# Editing a minibinder against an OmpR/PhoB-type domain protein

The target, a bacterial OmpR/PhoB-type domain-containing protein: MLILTFEDSEEEILNHIISCVNTGARAFQVIENAKTNLSFNGLEIDNINRLVRKQKQEIDLTFTEFEILYLLANNLGRVFSKEQIYDIVWKESYSGDYNIVMSHIRNLREKIEDNPSKPIYIQTVWGVGYRFNKNLSSGL

The starting design, a 66-residue minibinder: MTLTIPIERRPLPPSPGGPDSYWLMRLIFDRPGRDRLLIIDVEYDSEAVVRRNARRIEAYVEELNQ

Co-folded model of the target and the binder:
Amino acid sequence: MLILTFEDSEEEILNHIISCVNTGARAFQVIENAKTNLSFNGLEIDNINRLVRKQKQEIDLTFTEFEILYLLANNLGRVFSKEQIYDIVWKESYSGDYNIVMSHIRNLREKIEDNPSKPIYIQTVWGVGYRFNKNLSSGL
Amino acid sequence: MTLTIPIERRPLPPSPGGPDSYWLMRLIFDRPGRDRLLIIDVEYDSEAVVRRNARRIEAYVEELNQ
């Protein structure tokens, strides 16, 4: 159960906005995030605006590429199998060709790595899956 | 308080005869003096509904600013 503490005026505003959006909704979820930006060795990830910058230049990621990047970067050092990545990002149980995950990882590396053949951000753990490198320096 | 409302069309898992996408409205509340964001994600089947609800929120915020 998520418990949110508000000032009285904030609670009234929140309740009114929730009432507005609940009409016709198929689902909704309430989330608290500690920080909007993750930053690693010149790679910046803005989850609010869904923007990625490398060396201060915006990188255009697809929806799926961003979801994979954020999943890994928000869980530093944790290894995710391609099956786990599929299930989390596509929000369904594994049912088919997990090779689609490998293709998205390849495309993502082409966009964010200095050398996609020797990646420093998204690492392959042989026989297990993928992880975001936990040994990168936090941003500036 | 700042409220940001990105709207995205997202794919759904394949299903026979079912829809192939849905609409996400993300309500991002950045409250002064707090170190956490409050985020409310709302999913809709219809673009018309998401746009209508977004307009309702905008009208409410305009009313508050008077």
């Amino acid at each position: 159960m998520l418990i949110l503490t508000f000032e009285d005026s904030e609670e009234e505003i929140l309740n009114h906005i929730i009432s507005c959006v609940n009409t016709g909704a198929r689902a909704f979820q309430v989330i608290e995030n500690a920080k909007t930006n993750l930053s690693f060795n010149g790679l910046e990830i803005d989850n609010i605006n869904r923007l990625v910058r490398k060396q201060k230049q915006e990188i255009d990621l697809t929806f799926t590429e961003f979801e994979i990047l954020y999943l890994l970067a928000n869980n530093l050092g944790r290894v995710f199998s391609k099956e786990q990545i599929y299930d989390i990002v596509w929000k369904e149980s594994y049912s088919g060709d997990y090779n689609i995950v490998m293709s998205h990882i390849r495309n993502l590396r082409e966009k964010i790595e200095d050398n996609p053949s020797k990646p420093i951000y998204i690492q392959t753990v042989w026989g297990v899956g993928y992880r975001f490198n936990k040994n990168l320096s936090s941003g500036l | 308080m700042t409220l940001t409302i990105p709207i995205e069309r997202r794919p759904l898992p394949p299903s026979p005869g079912g829809p192939d996408s849905y609409w996400l409205m993300r309500l991002i509340f950045d409250r002064p003096g707090r170190d956490r964001l409050l985020i409310i994600d709302v999913e809709y089947d219809s673009e018309a509904v998401v746009r209508r609800n977004a307009r309702r929120i905008e009208a409410y915020v305009e009313e508050l600013n008077q």

The binder's fourth strand paired with the target's R26–N33 strand through backbone hydrogen bonds. Alongside, the binder's helix and sheet covered a hydrophobic face of a target helix, made of I13, L14, I17, I18 and V21. Further contacts reached target I48, R50 and F63.

Every structure and effect here was computed rather than measured, with outcomes reflecting how a structure prediction model rated the interface. Each mutant was compared with the parent sequence, meaning the best design up to that point.

## 1. L3M/L37P/L64K

L3M/L37P/L64K ranked lower than the parent sequence, and the model could not place it reliably. Binder L37 had paired with the backbone of target N33 and touched I48, while binder L64 had rested on target I13. Proline lacks the amide hydrogen used in strand pairing, and lysine brings charge to a greasy surface, so either could have contributed.

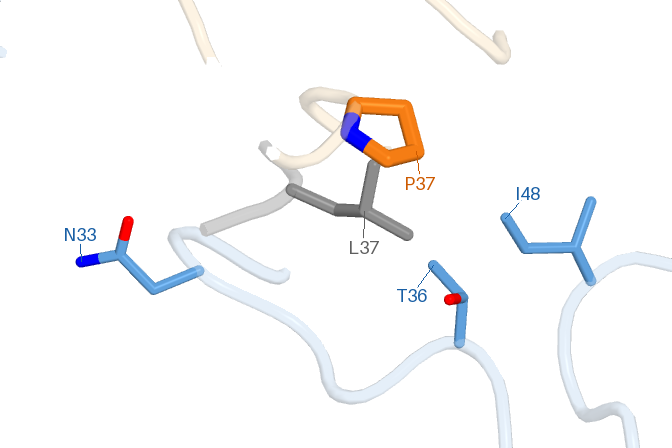
L37P near target N33 and I48, with the old side chain gray, the new one orange and target residues blue. The close-ups each come from a single predicted structure, whose polar contacts are dashed; the description keeps to bonds found in a majority of the models.

## 2. L24F

L24F left the ranking about where it was. Binder L24 had no consistent partner, whereas the phenylalanine reached target F63. Meanwhile, binder E8 lost its salt bridge to target R50, possibly offsetting the new contact. The edit was not kept.

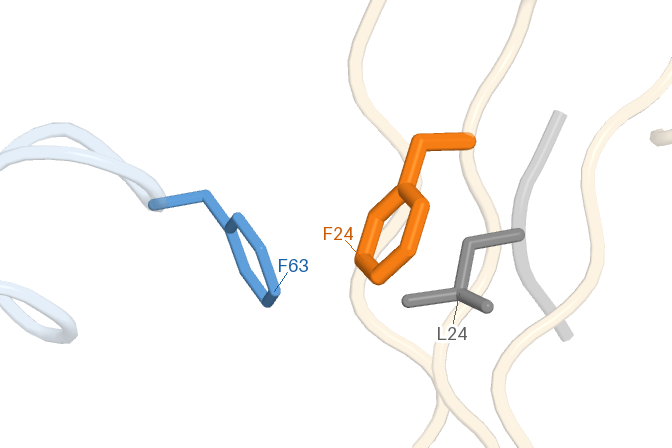
L24F beside target F63.

## 3. R31Y/L37E/Y60H

R31Y/L37E/Y60H was a predicted loss, with no dependable binding pose. Binder R31 had only grazed the target, but Y60 had covered target I13, H16 and I17. Glutamate at binder position 37 also seemed a poor partner for hydrophobic target I48, though the effects could not be separated.

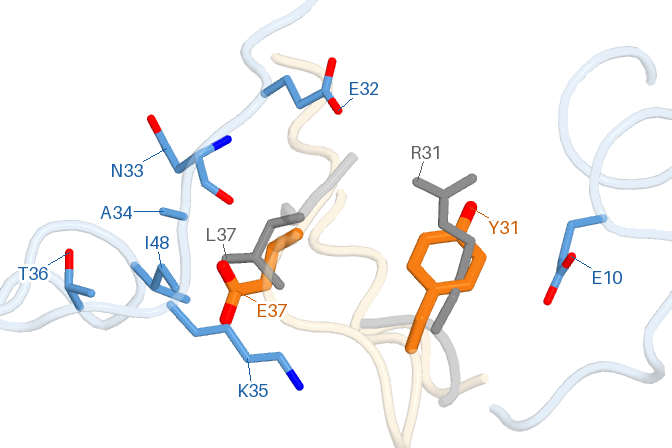
L37E and R31Y among target E10, E32, N33 and I48.

## 4. R52K

R52K made no appreciable predicted difference and was set aside. Neither arginine nor lysine at this position in the binder's helix kept hold of the target, and the swap preserved the positive charge.

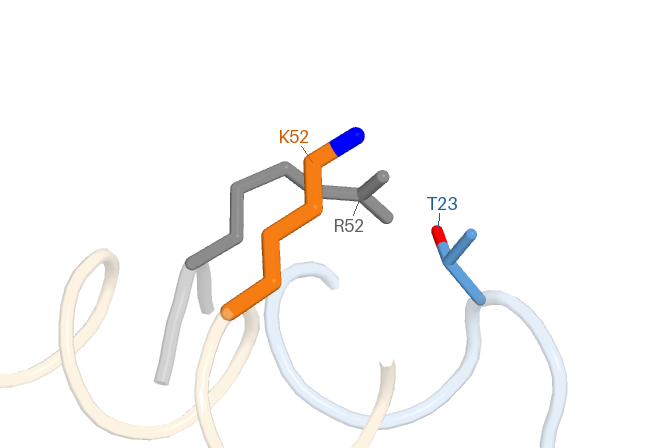
R52K with target T23.

## 5. R36L/D41R/N53F

The modelled interface deteriorated with R36L/D41R/N53F, and the binder's placement became uncertain. Previously, binder R36 had leaned on target N33, D41 had paired with target Q29, and N53 had hydrogen-bonded to the target backbone at C20 and T23. Phenylalanine cannot make those side-chain bonds, but the charge reversal at 41 was another plausible cause.

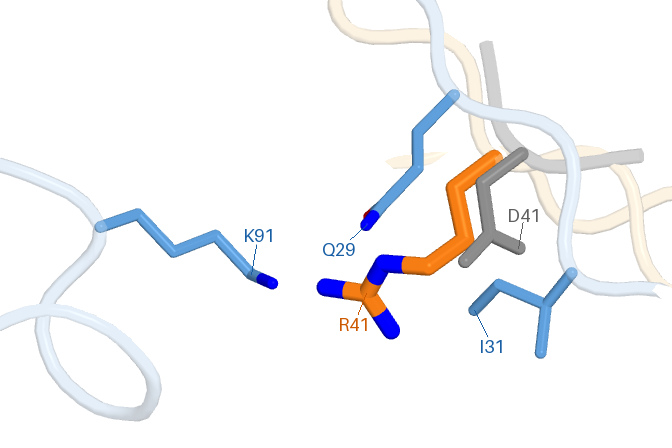
D41R near target Q29, I31 and K91.

## 6. Y60H

On its own, Y60H ranked about level with the parent sequence and was not adopted. Histidine gave up the tyrosine's contacts with target I13 and I17, but stayed against H16 and hydrogen-bonded to it. This apparently even trade suggested that mutant 3 had suffered from its other edits.

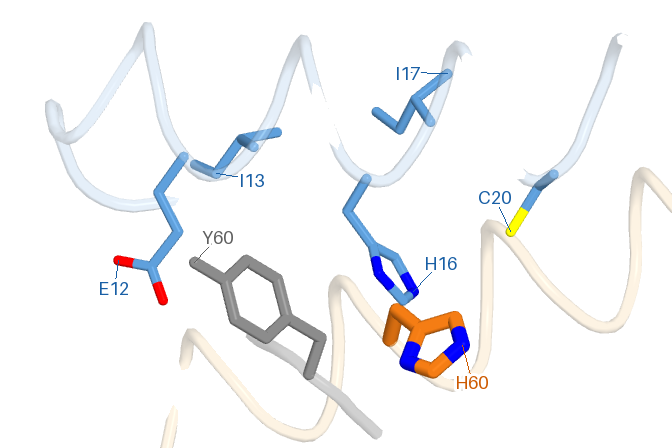
Y60H facing target I13, H16 and I17.

## 7. I40F

I40F was predicted to be neutral, so the parent sequence stayed. Both side chains reached from the binder's fourth strand to target I18 and F28, and the ring also touched V30. There seemed to be room for a larger hydrophobic group, but no reward for it.

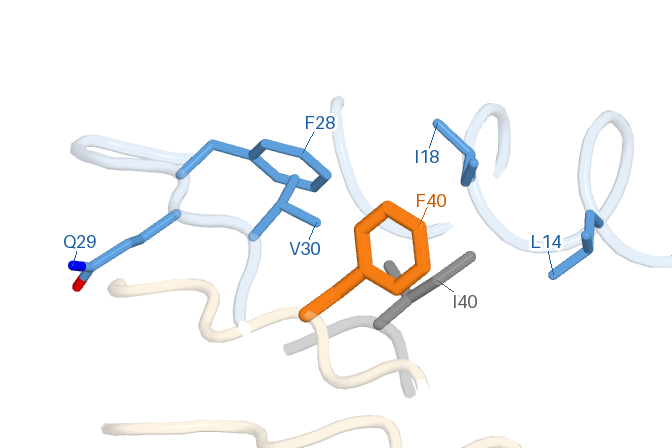
I40F among target I18, F28 and V30.

## 8. R36E/N53R/I57V

R36E/N53R/I57V was expected to be a weaker binder, and no trustworthy pose emerged. In the parent sequence, binder N53 and I57 had both touched target V21, and R36 had lain against target N33. Glutamate at 36 might have been repelled by nearby target E32, but the helix edits could also have mattered.

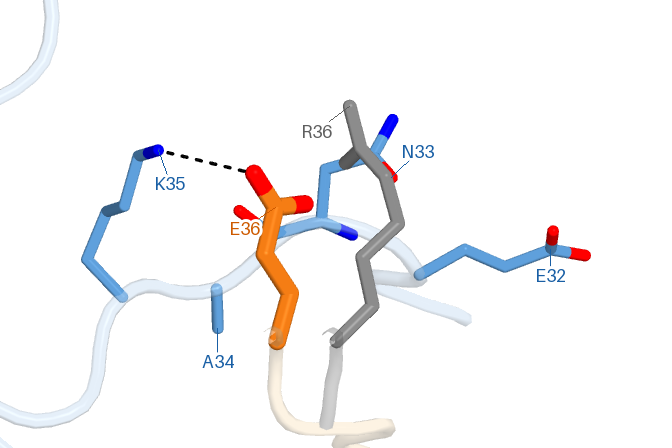
R36E alongside target E32, N33 and K35.

## 9. L37S

L37S alone was expected to hurt, and it left the model unsure where the binder sat. Serine can in principle keep the backbone bond to target N33, but it is too small and polar to replace leucine against target I48. That pointed to a need for the hydrophobic side chain, consistent with mutants 1 and 3.

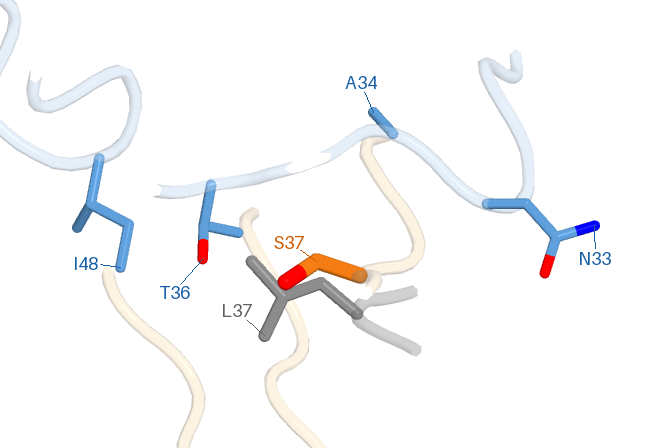
L37S near target N33 and I48.

## 10. E8Y/L38I/V49A

E8Y/L38I/V49A ranked higher and became the parent sequence. On the binder's second strand, Y8 traded the salt bridge with target R50 for packing against both R50 and F63, good partners for an aromatic ring. Binder I38 still touched target L14, and A49 lost only glancing contacts. Elsewhere, binder R26 gained hydrogen bonds to the backbone of target N47 and I48. No single edit could be credited.

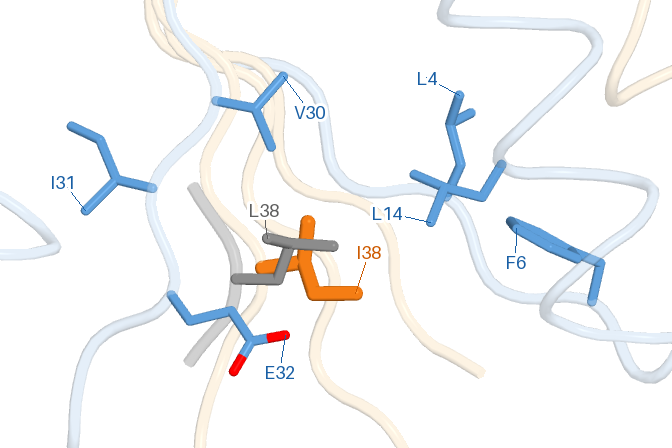
L38I surrounded by target L4, F6, L14 and V30.

## 11. Y44D

Y44D brought a large predicted loss, and the model no longer settled on a pose. The tyrosine, at the end of the binder's fourth strand, had lain over target G24 and A25. Such small residues let a ring approach the backbone closely, and a short, charged aspartate probably could not supply that cover.

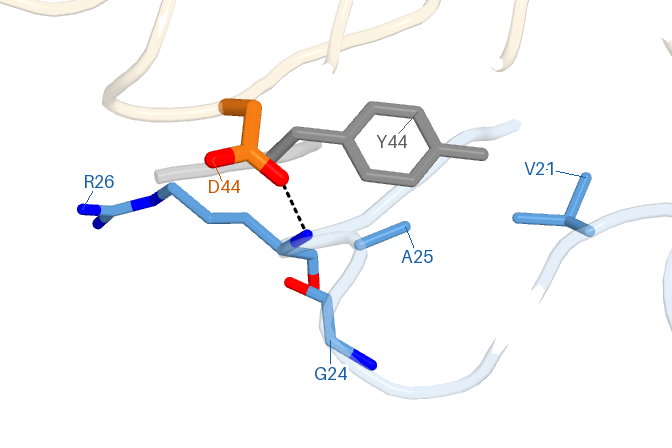
Y44D beside target V21, G24 and A25.

## 12. I39L

With I39L the modelled interface improved, and the edit was carried forward. The backbone bond to target I31 remained, while side-chain contact shifted from target I48 to I31 and N33. Leucine branches farther from the backbone than isoleucine, which may have suited the neighbouring target strand. The gain came despite lost pairing between the binder's first strand and target L4 and F6.

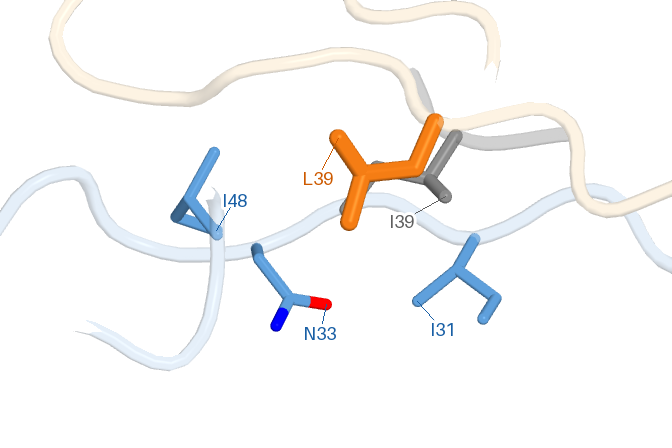
I39L with target I31, N33 and I48.

## 13. L24F/N53R/I57V

L24F/N53R/I57V was expected to be a stronger binder and took over as the parent sequence. Binder N53 had by now only brushed the target helix, whereas the longer arginine hydrogen-bonded to the backbone of target C20 and lay against C20 and T23. Binder V57 kept target I17 but released V21, which binder L27 now touched. F24, like the leucine before it, met target F63.

Both helix edits had appeared in mutant 8, which cast suspicion on R36E there, although the surrounding sequence also differed.

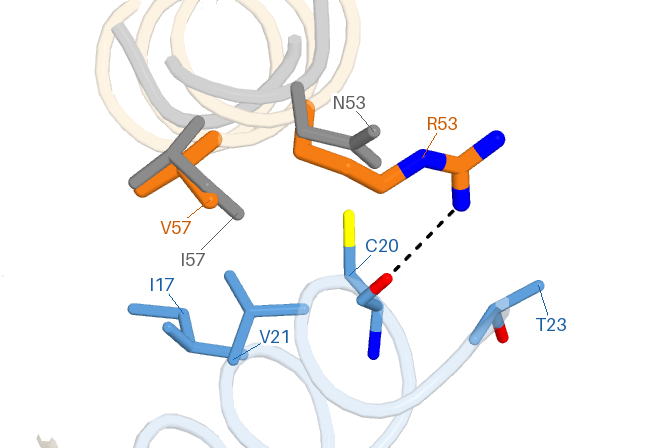
I57V and N53R along target I17, C20, V21 and T23.

## 14. D41N

D41N ranked far lower. Asparagine kept the backbone pairing with target Q29 and even added a hydrogen bond to it, so the local contacts did not explain the drop. Removing the negative charge may have mattered. Farther away, binder R31, I38 and Y60 lost their packing against target E10, L14 and I13, respectively.

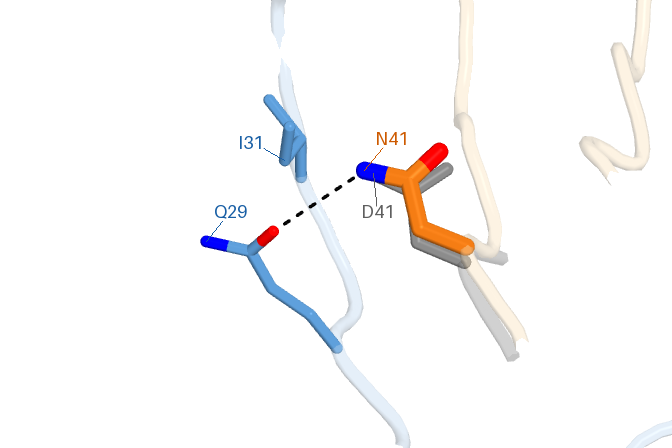
D41N opposite target Q29 and I31.

## 15. D35K/L37S/D41E

The modelled interface deteriorated sharply with D35K/L37S/D41E. Binder loop position 35 lost its backbone bond to target K35. Serine at 37 gave up both the pairing with target N33 and the packing against K35 and I48, in keeping with the predicted loss in mutant 9. Binder E41 still paired with target Q29, and its share of the damage was unknown.

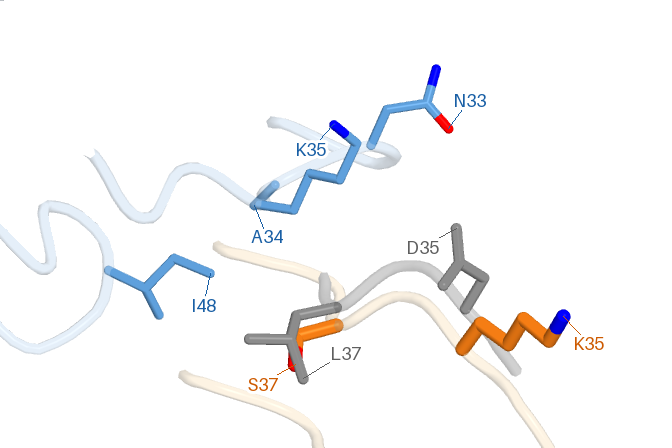
L37S and D35K near target N33, K35 and I48.

## 16. L3F

L3F was expected neither to help nor to hurt, and was not retained. On the binder's first strand, leucine had paired with the backbone of target L2 and touched L4. Phenylalanine instead rested against target L2, suggesting that this edge of the interface could tolerate some rearrangement.

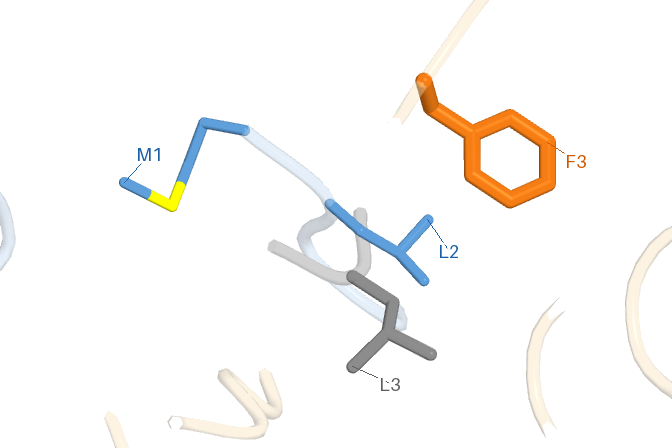
L3F near target M1 and L2, with the old binder superimposed on the new pose.

## 17. R34W/L39I/D41F

R34W/L39I/D41F was expected to be a much weaker binder. Binder W34 gained a hydrogen bond from its backbone to target K35, and F41 added packing against target Q29. Binder I39 kept its strand pairing but lost contact with target N33 and I48. Undoing I39L and removing D41 were both plausible causes, given mutants 12 and 14.

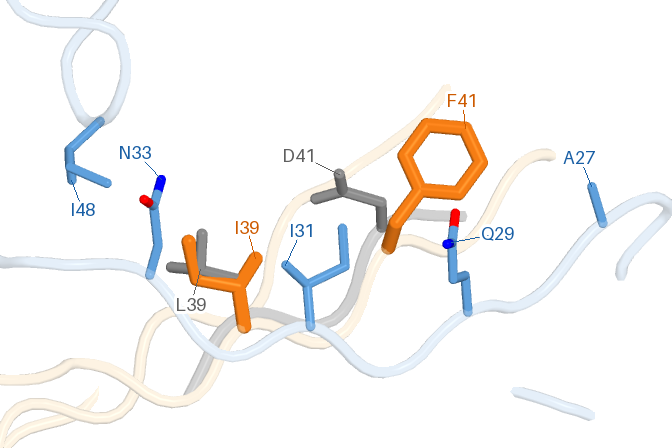
L39I and D41F with target Q29, I31, N33 and I48.

## The resulting design

Mutant 13 was the best overall, carrying E8Y/L24F/L38I/I39L/V49A/N53R/I57V. It ranked far higher than the starting design, and its interface was predicted with confidence.

Its sequence: MTLTIPIYRRPLPPSPGGPDSYWFMRLIFDRPGRDRLILIDVEYDSEAAVRRRARRVEAYVEELNQ

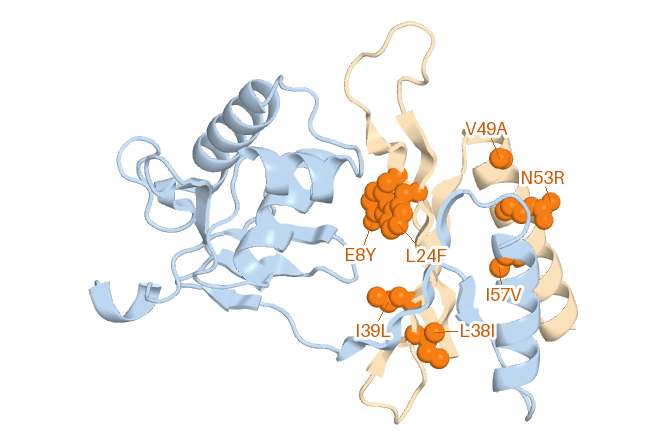
The final complex, with the target pale blue, the binder pale orange and side chains changed from the start as orange spheres.

## What this target wants

The predictions favored a binder strand paired along target R26–N33, with particular side chains on it. These were leucine at 37 against target I48, leucine over isoleucine at 39, aspartate at 41 opposite target Q29, and tyrosine at 44 over target G24 and A25. Binder position 40 accepted either isoleucine or phenylalanine.

Around that strand, the best design covered the target's I13–V21 helical face with hydrophobic binder residues, including L27, F29, I38, V57 and Y60. It also set binder Y8 and F24 against target F63, and binder R53 at target C20, though these were favored only within combined edits.

The predictions argued against a polar residue or proline at binder position 37, aspartate at 44, and replacing D41, even with the similar asparagine. Extra aromatic bulk alone, at binder position 3, 24 or 40, brought no predicted gain.